The target was a TNT domain-containing protein from Pseudonocardiaceae.

Target sequence: MELEPGTEIDRFGEDDGNLVYAVGTPFSERSLVPEWVERPYHAYRVRQPVQVLTGAAIPWFEQPGGGTAYLLPDAIGELVALGRLVEISGRDRPRG

Starting nanobody, numbered sequentially along the chain: EVQLVESGGGLVQPGGSLRLSCAASGFTISTYNMAWFRQAPGKEREFVAESRNDGTLNYGASVVGRFTMSRDDSKNTVYLQMNSLRAEDTAVYYCAAYAFSGPSGDRVYWGQGTLVTVSS

Backbone model:
């Protein structure tokens, strides 16, 4: 699928990863390693269309999953450098 | 250690066919989604094909009807059958493995790529 300009995504982690979630997805719906809730949290906005793969997070670590994940074609930092994404501020990390 | 190794790339004439392989080690592909991406010189990496662990297949619009992805869990390998090749299919083709969540949930495993050149 293609993420349209204006779409917002986020991640618990640095910009060297390819996996992001729909902005505000509760942490438990991501089914990530529980200690990662304390990793740096970043949100981004799509500026130019980006082709992605999408799926629901599967249950892990006694967490329900079900959050919408996107697989980016390159690391987030590369897409920001190309002008496809921009980092945005003012989003609270969704700990729940 | 997780490793993906692509093979089968080469030089082919327009209209020709190639079959790419991606052998996985360090994990079992049966619980992973597997995908092919490609990157042409001077372009961004582009989605080509996806085989989800539930059996769902998805293709990029530029290759649908010409490329077929398959997996063989017993050999821990995925394949990309490329037919009716065109000059614009020239690229380095990368295999990817990902699961949406779990111990490796925020990480995608990438192969080193195999070059496909379509030229007369």
């Amino acid at each position: 699928m293609e993420l349209e300009p204006g779409t917002e995504i986020d991640r618990f982690g640095e910009d060297d990863g390819n996996l992001v979630y729909a902005v505000g997805t509760p942490f438990s719906e991501r089914s990530l390693v529980p200690e990662w809730v304390e990793r740096p949290y970043h949100a981004y906005r799509v500026r130019q269309p980006v082709q992605v793969l999408t799926g629901a997070a599967i249950p892990w670590f006694e967490q329900p999953g079900g959050g919408t994940a996107y697989l980016l074609p390159d690391a987030i930092g590369e897409l920001v450098a190309l002008g496809r994404l921009v980092e945005i501020s003012g989003r609270d990390r969704p700990r729940g | 250690e997780v490793q993906l190794v692509e093979s089968g790339g080469g030089l082919v004439q327009p209209g020709g066919s190639l079959r790419l392989s991606c052998a996985a080690s360090g994990f079992t592909i049966s619980t992973y989604n597997m995908a092919w991406f490609r990157q042409a010189p001077g372009k961004e990496r582009e989605f080509v094909a996806e085989s989800r662990n539930d059996g769902t297949l998805n293709y990029g619009a530029s290759v649908v009807g010409r490329f077929t992805m398959s997996r063989d869990d017993s050999k821990n390998t995925v394949y990309l059958q490329m037919n009716s090749l065109r000059a614009e299919d020239t690229a380095v083709y990368y295999c990817a493995a990902y699961a949406f969540s779990g111990p490796s949930g925020d990480r995608v495993y990438w192969g080193q790529g195999t070059l496909v050149t379509v030229s007369s």

All structures and binding outcomes here are computed predictions, and none came from an assay.

## Step 1: Position 106

Mutating D to V at position 106, in CDR3, was predicted to improve binding greatly. D106 had formed salt bridges with target R11 and R39 and rested against W36. The pose shifted, and V106 packed against target L71 instead. Binder Y98 gained a hydrogen bond to the backbone of target T54, while binder R52 lost one. The gain may have reflected the new pose as much as the hydrophobic contact itself. This became the best design so far.

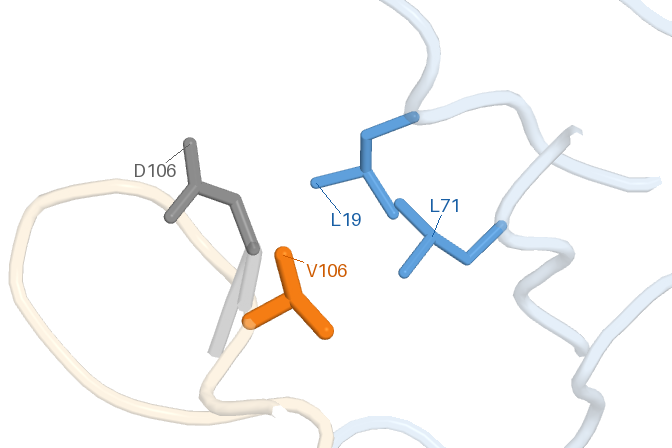
D to V at position 106 near target L19 and L71, with the old binder overlaid on the new pose, the old side chain gray, the new one orange and target residues blue. These views use one predicted model apiece and draw its polar contacts as dashes; the description keeps to bonds found in a majority of the models.

## Step 2: Position 101

S to L at position 101 was computed to be strongly unfavorable. S101 had lain against target I58, a plausible partner for leucine, yet the variant had no reliable pose. The old contact did not explain this, and serine stayed.

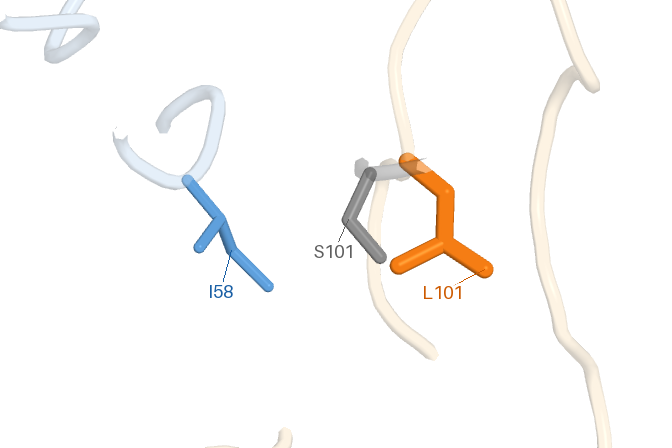
S to L at position 101, beside target I58.

## Step 3: Position 50

With E to Q at position 50, in CDR2, predicted affinity decreased. E50 had grazed target T54, and the neutral Q50 only brushed M1 and T54. Elsewhere, binder E44 lost its salt bridge to target R84, and binder F47 its hydrogen bond to Q51. These indirect losses may have outweighed the new packing by binder R52 and P103. Glutamate was kept.

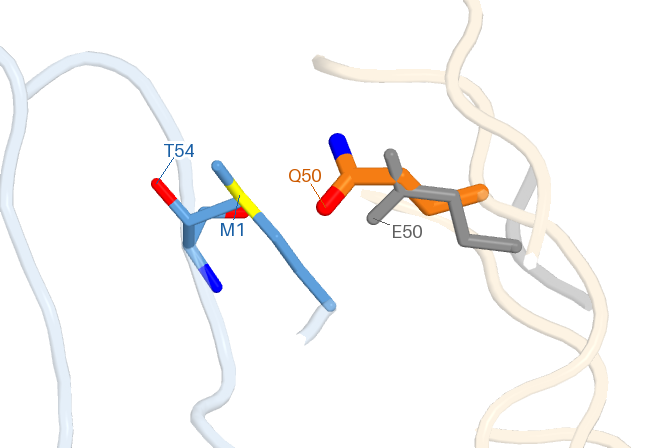
E to Q at position 50, with target M1 and T54.

## Step 4: Positions 98 and 105

Y to W at position 98, together with G to H at position 105, was predicted to impair binding severely. Binder Y98 had packed against target L53 and T54 and hydrogen-bonded to the T54 backbone, while G105 lay at the edge of target L19 and L32. No dependable pose emerged. Either larger side chain might have crowded the interface, and both were discarded.

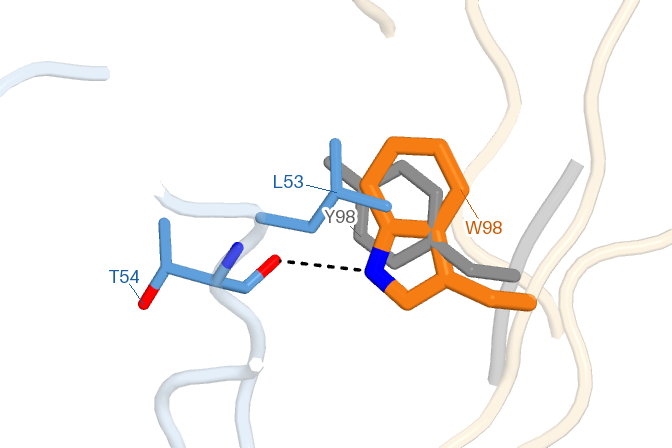
Y to W at position 98, with target L53 and T54.

## Step 5: Positions 100 and 101

Predicted affinity decreased sharply with F to G at position 100 and S to E at position 101. Binder F100 had nestled among target L19, T54, G55, A69, Y70 and L71. Glycine removed that ring, while glutamate brought a charge to a position facing the nonpolar target I58. Either could explain why the variant could not be placed with confidence. Neither was kept.

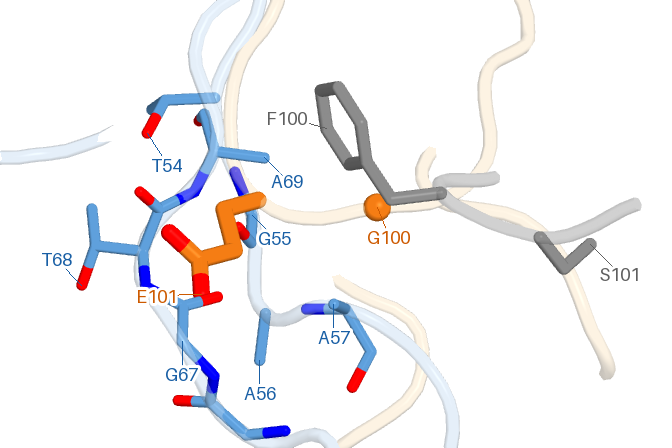
F to G at position 100 and S to E at position 101, overlaid on the earlier pose, with target T54 to A57 and G66 to A69.

## Step 6: Position 100

On its own, F to S at position 100 was computed to be highly unfavorable. The pose was again uncertain. Serine could in principle preserve the main-chain hydrogen bond to target I58, but could not cover the largely nonpolar patch around L19, A69 and L71. This suggested that the ring itself was an anchor, and F100 remained.

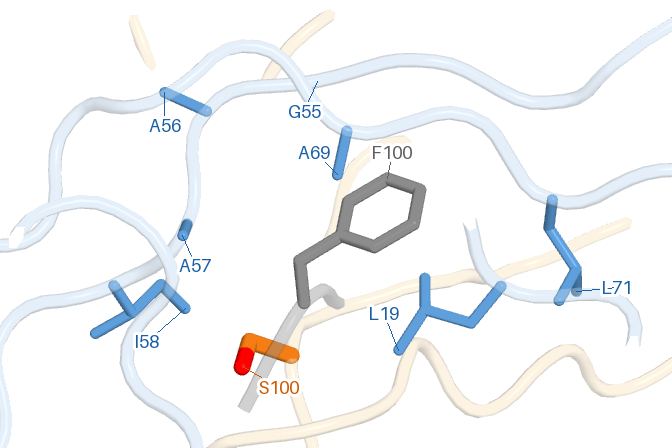
F to S at position 100, overlaid on the earlier pose, with target L19, G55 to I58, A69 and L71.

## Step 7: Position 104

S to K at position 104 was predicted to impair binding greatly and was dropped. S104 had only skimmed target L19 and W36, and the variant found no convincing pose. A long, charged side chain may have suited this part of CDR3 poorly, though such light contacts explained little.

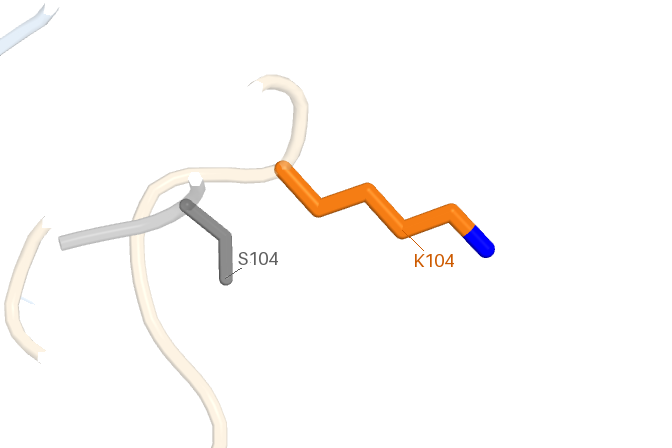
S to K at position 104, with no target residue close enough to be drawn.

## Step 8: Position 52

Predicted affinity increased with R to P at position 52, in CDR2. R52 had hardly reached target T54, whereas P52 packed against it. Binder F47 moved from target M1 onto Q51 and L53, and binder E50 gained a hydrogen bond to the M1 backbone, although the E44 salt bridge and the F47 hydrogen bond were lost. Compact, rigid proline probably fitted the target strand better than a long, flexible arginine. The best design so far now carried P52 and V106.

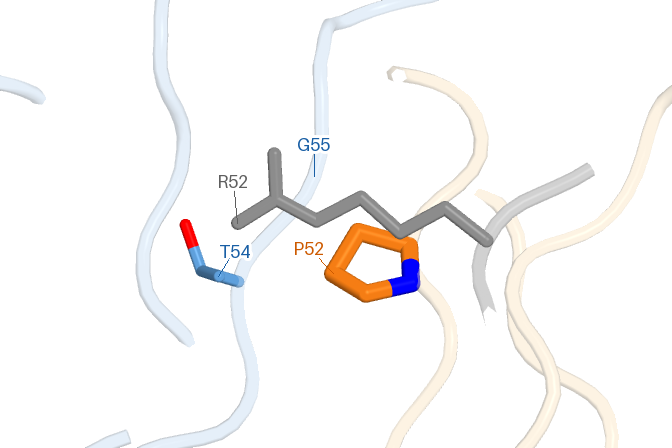
R to P at position 52, with target T54 and G55.

## Step 9: Position 103

P to M at position 103 was computed to be unfavorable. P103 had lightly touched target V33, W36 and W60, but M103 held no lasting contact. Binder F100 traded target A57 for Y70, and other gains, including a hydrogen bond from binder G102 to target S31, did not compensate. Proline may have helped shape the loop, and it was retained.

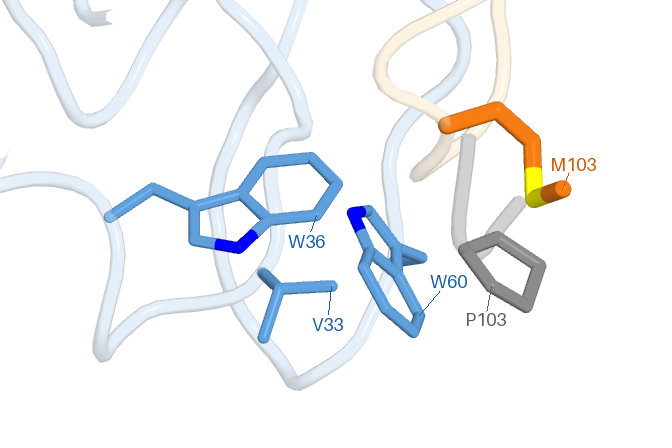
P to M at position 103, with target V33, W36 and W60.

## Step 10: Positions 103 and 105

Combining P to L at position 103 with G to W at position 105 was predicted to impair binding severely. The variant had no trustworthy pose and was set aside. It lost proline's backbone constraint and put a bulky ring where glycine had skirted target L19, Y21 and L32. Either change could have distorted CDR3.

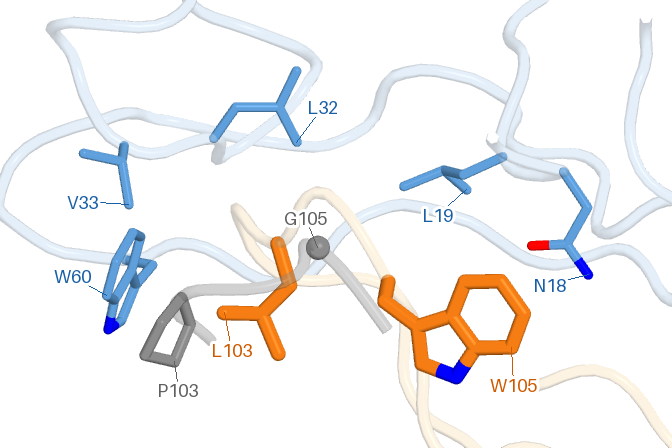
P to L at position 103 and G to W at position 105, overlaid on the earlier pose, with target N18, L19, L32, V33 and W60.

## Step 11: Positions 101 and 106

S to L at position 101, with V to D at position 106, was predicted to improve binding. L101 reached target W60 as well as I58, extending the hydrophobic contact. D106 gave up valine's packing on target L71 and only grazed N18, L19 and L71, without recovering its original salt bridges. Binder G102 gained a main-chain hydrogen bond to target S31 and binder P103 settled against V33, while binder Y98 lost its hydrogen bond to T54.

The same leucine had been unfavorable in step 2, so its effect apparently depended on P52, D106 or both. Neither mutation here could be credited alone. Both were carried into the best design so far, alongside P52.

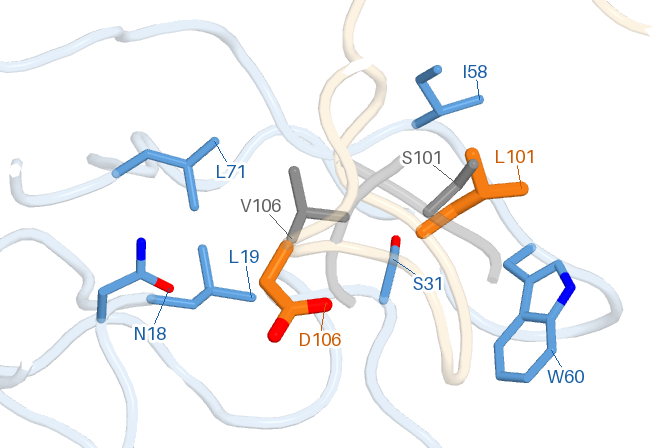
S to L at position 101 and V to D at position 106, with target N18, L19, S31, I58, W60 and L71.

## Step 12: Positions 53 and 58

Predicted affinity decreased steeply with N to D at position 53 and N to V at position 58, both in CDR2. Binder N53 had hydrogen-bonded to the backbone of target A56, and binder N58 had leaned on target M1. No reliable pose remained. Aspartate lacks asparagine's side-chain donor, which may have mattered, but valine could also have contributed. Both asparagines stayed.

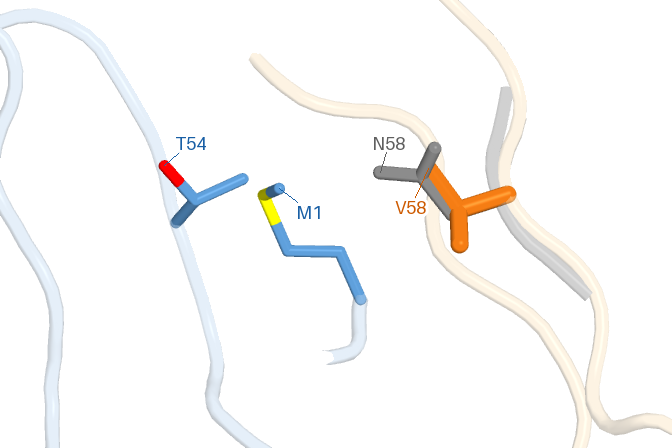
N to V at position 58, overlaid on the earlier pose, with target M1 and T54.

## Step 13: Positions 33 and 98

N to I at position 33, in CDR1, plus Y to D at position 98 was computed to be strongly unfavorable. Binder N33 had only brushed target T54 to A56, whereas Y98 had covered target L53 and L71. A short, charged side chain facing two leucines was a plausible reason for the uncertain pose, though isoleucine's part was unknown. The pair was discarded.

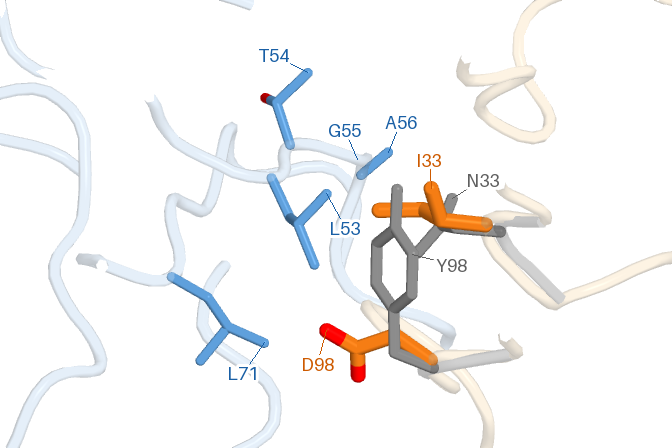
N to I at position 33 and Y to D at position 98, overlaid on the earlier pose, with target L53 to A56 and L71.

## Step 14: Position 103

In this background, P to M at position 103 was predicted to impair binding greatly. P103 now packed against target V33 and W60, and the methionine variant could not be placed reliably. The penalty exceeded that in step 9, perhaps because proline had more contact to lose. It was kept.

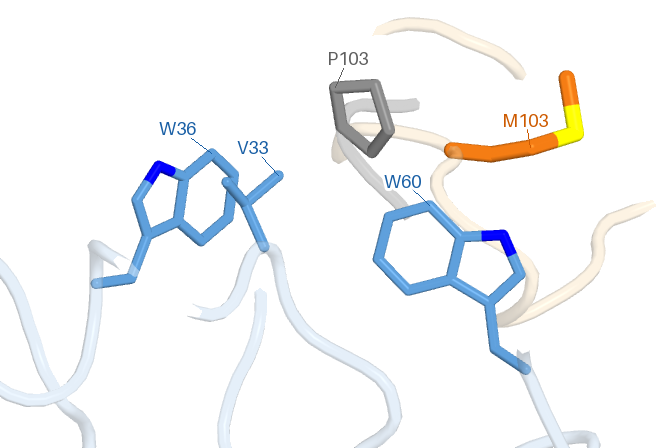
P to M at position 103, overlaid on the earlier pose, with target V33, W36 and W60.

## Step 15: Position 52

Reverting P to R at position 52 decreased predicted affinity sharply. It removed the proline that had sat against target T54 and left no dependable pose. Together with step 8, this showed that proline was preferred in two different backgrounds, probably for its compact fit. P52 remained.

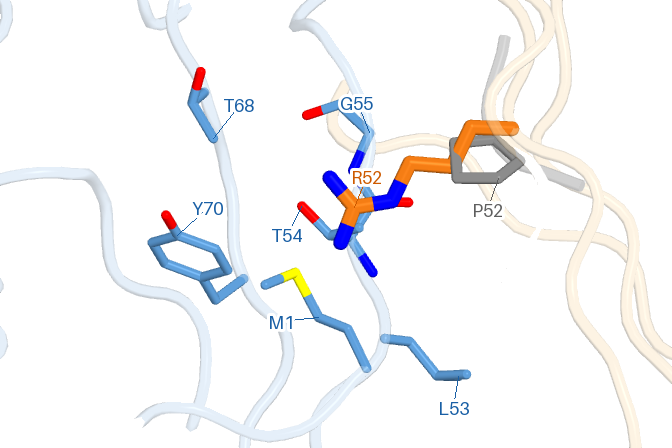
P to R at position 52, overlaid on the earlier pose, with target M1, L53 to G55, T68 and Y70.

## Step 16: Positions 102 and 105

G to S at position 102 and G to R at position 105 were together computed to be highly unfavorable. Binder G102 had made a main-chain hydrogen bond with target S31, and G105 had lain close to target L19 and L71. The new pose was uncertain. Glycine permits tight turns and close approach, and either mutation might have prevented these. Both glycines were retained.

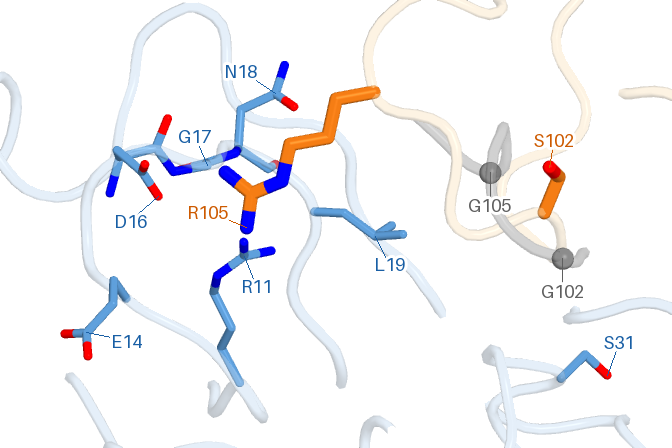
G to S at position 102 and G to R at position 105, overlaid on the earlier pose, with target R11, E14, D16 to L19 and S31.

## Step 17: Positions 31 and 98

A large decrease in predicted affinity followed T to Q at position 31, in CDR1, with Y to R at position 98. Binder T31 had merely grazed target I58, so the loss of Y98's packing on target L53 and L71 seemed the likelier cause. The variant lacked a convincing pose and was not kept.

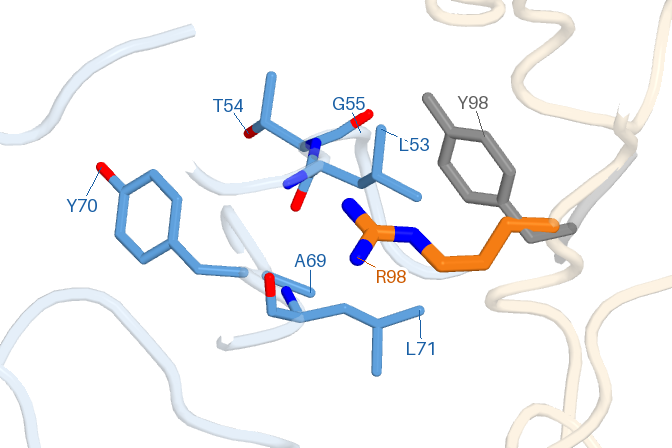
Y to R at position 98, overlaid on the earlier pose, with target L53 to G55 and A69 to L71.

## Step 18: Position 98

Y to R at position 98 alone was predicted to impair binding severely. It too gave no reliable pose, so this mutation was enough to account for step 17. Arginine's flexible, charged side chain was probably a poor substitute for a flat ring against target L53 and L71. Tyrosine stayed.

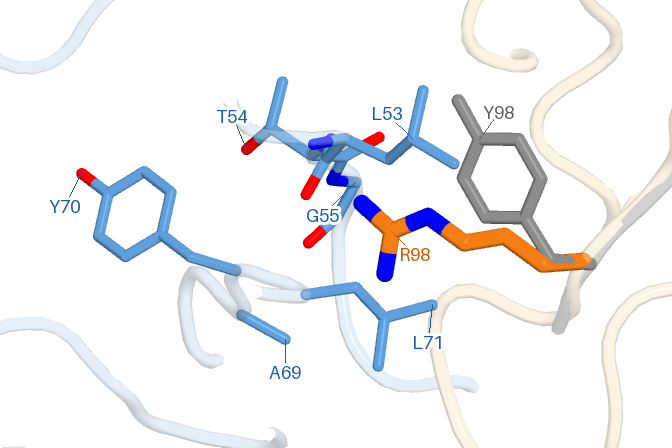
Y to R at position 98, overlaid on the earlier pose, with target L53, T54, G55, A69, Y70 and L71.

## Step 19: Positions 98 and 106

Y to Q at position 98, paired with D to W at position 106, was computed to be strongly unfavorable. Glutamine removed the ring from target L53 and L71, while tryptophan added bulk where D106 had only skimmed target N18, L19 and L71. The pose was unresolved, the two effects could not be separated, and neither mutation was adopted.

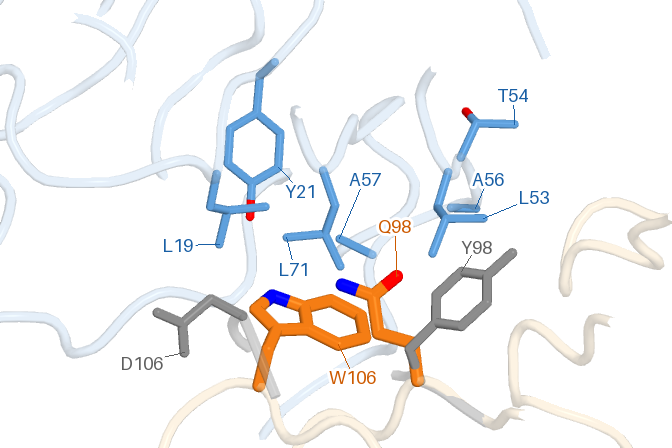
Y to Q at position 98 and D to W at position 106, overlaid on the earlier pose, with target L19, Y21, L53, T54, A56, A57 and L71.

## The final design

The best design overall came from step 11. It had a confidently modelled interface and much higher predicted affinity than the start. With position 106 back to aspartate, it differed only by R to P at position 52 and S to L at position 101.

Final sequence: EVQLVESGGGLVQPGGSLRLSCAASGFTISTYNMAWFRQAPGKEREFVAESPNDGTLNYGASVVGRFTMSRDDSKNTVYLQMNSLRAEDTAVYYCAAYAFLGPSGDRVYWGQGTLVTVSS

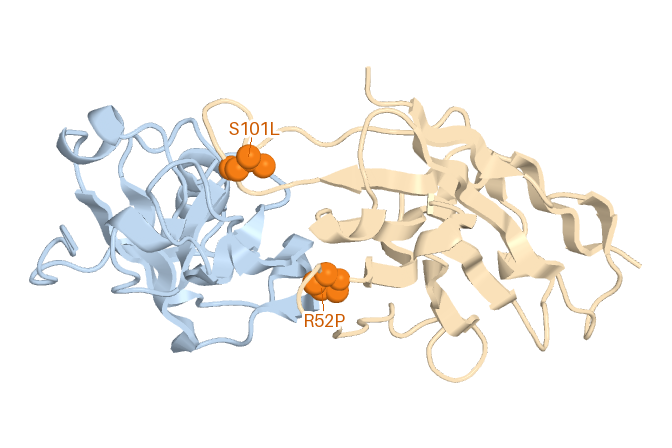
The final complex, with the target pale blue, the binder pale orange and the side chains that differ from the start shown as orange spheres.

## What the predictions favored

The predictions favored aromatic cover for the target's nonpolar strand surface. Binder F100 lay across target L19, T54, G55, A57, A69 and L71, and binder Y98 across L53 and L71. Framework F37 and F47 also met target L53, though neither was varied.

In CDR2, they favored a compact proline at position 52 against target T54. Beside it, binder E50 hydrogen-bonded to the backbones of target M1 and T54, and binder N53 to that of A56. Further along CDR3, they favored P103 against target V33 and W60, and L101 against target I58 and W60, although leucine helped only in the company of P52 and D106. Main-chain hydrogen bonds from binder F100 to target I58 and from binder G102 to target S31 completed the fit. The preference at position 106 depended on context.

The mutations to avoid, by these predictions, were serine at 100, arginine at 98 or 52, glutamine at 50, methionine at 103 and lysine at 104. Every variant that replaced Y98, G102 or G105 also fared poorly, though the glycines were only changed alongside other mutations.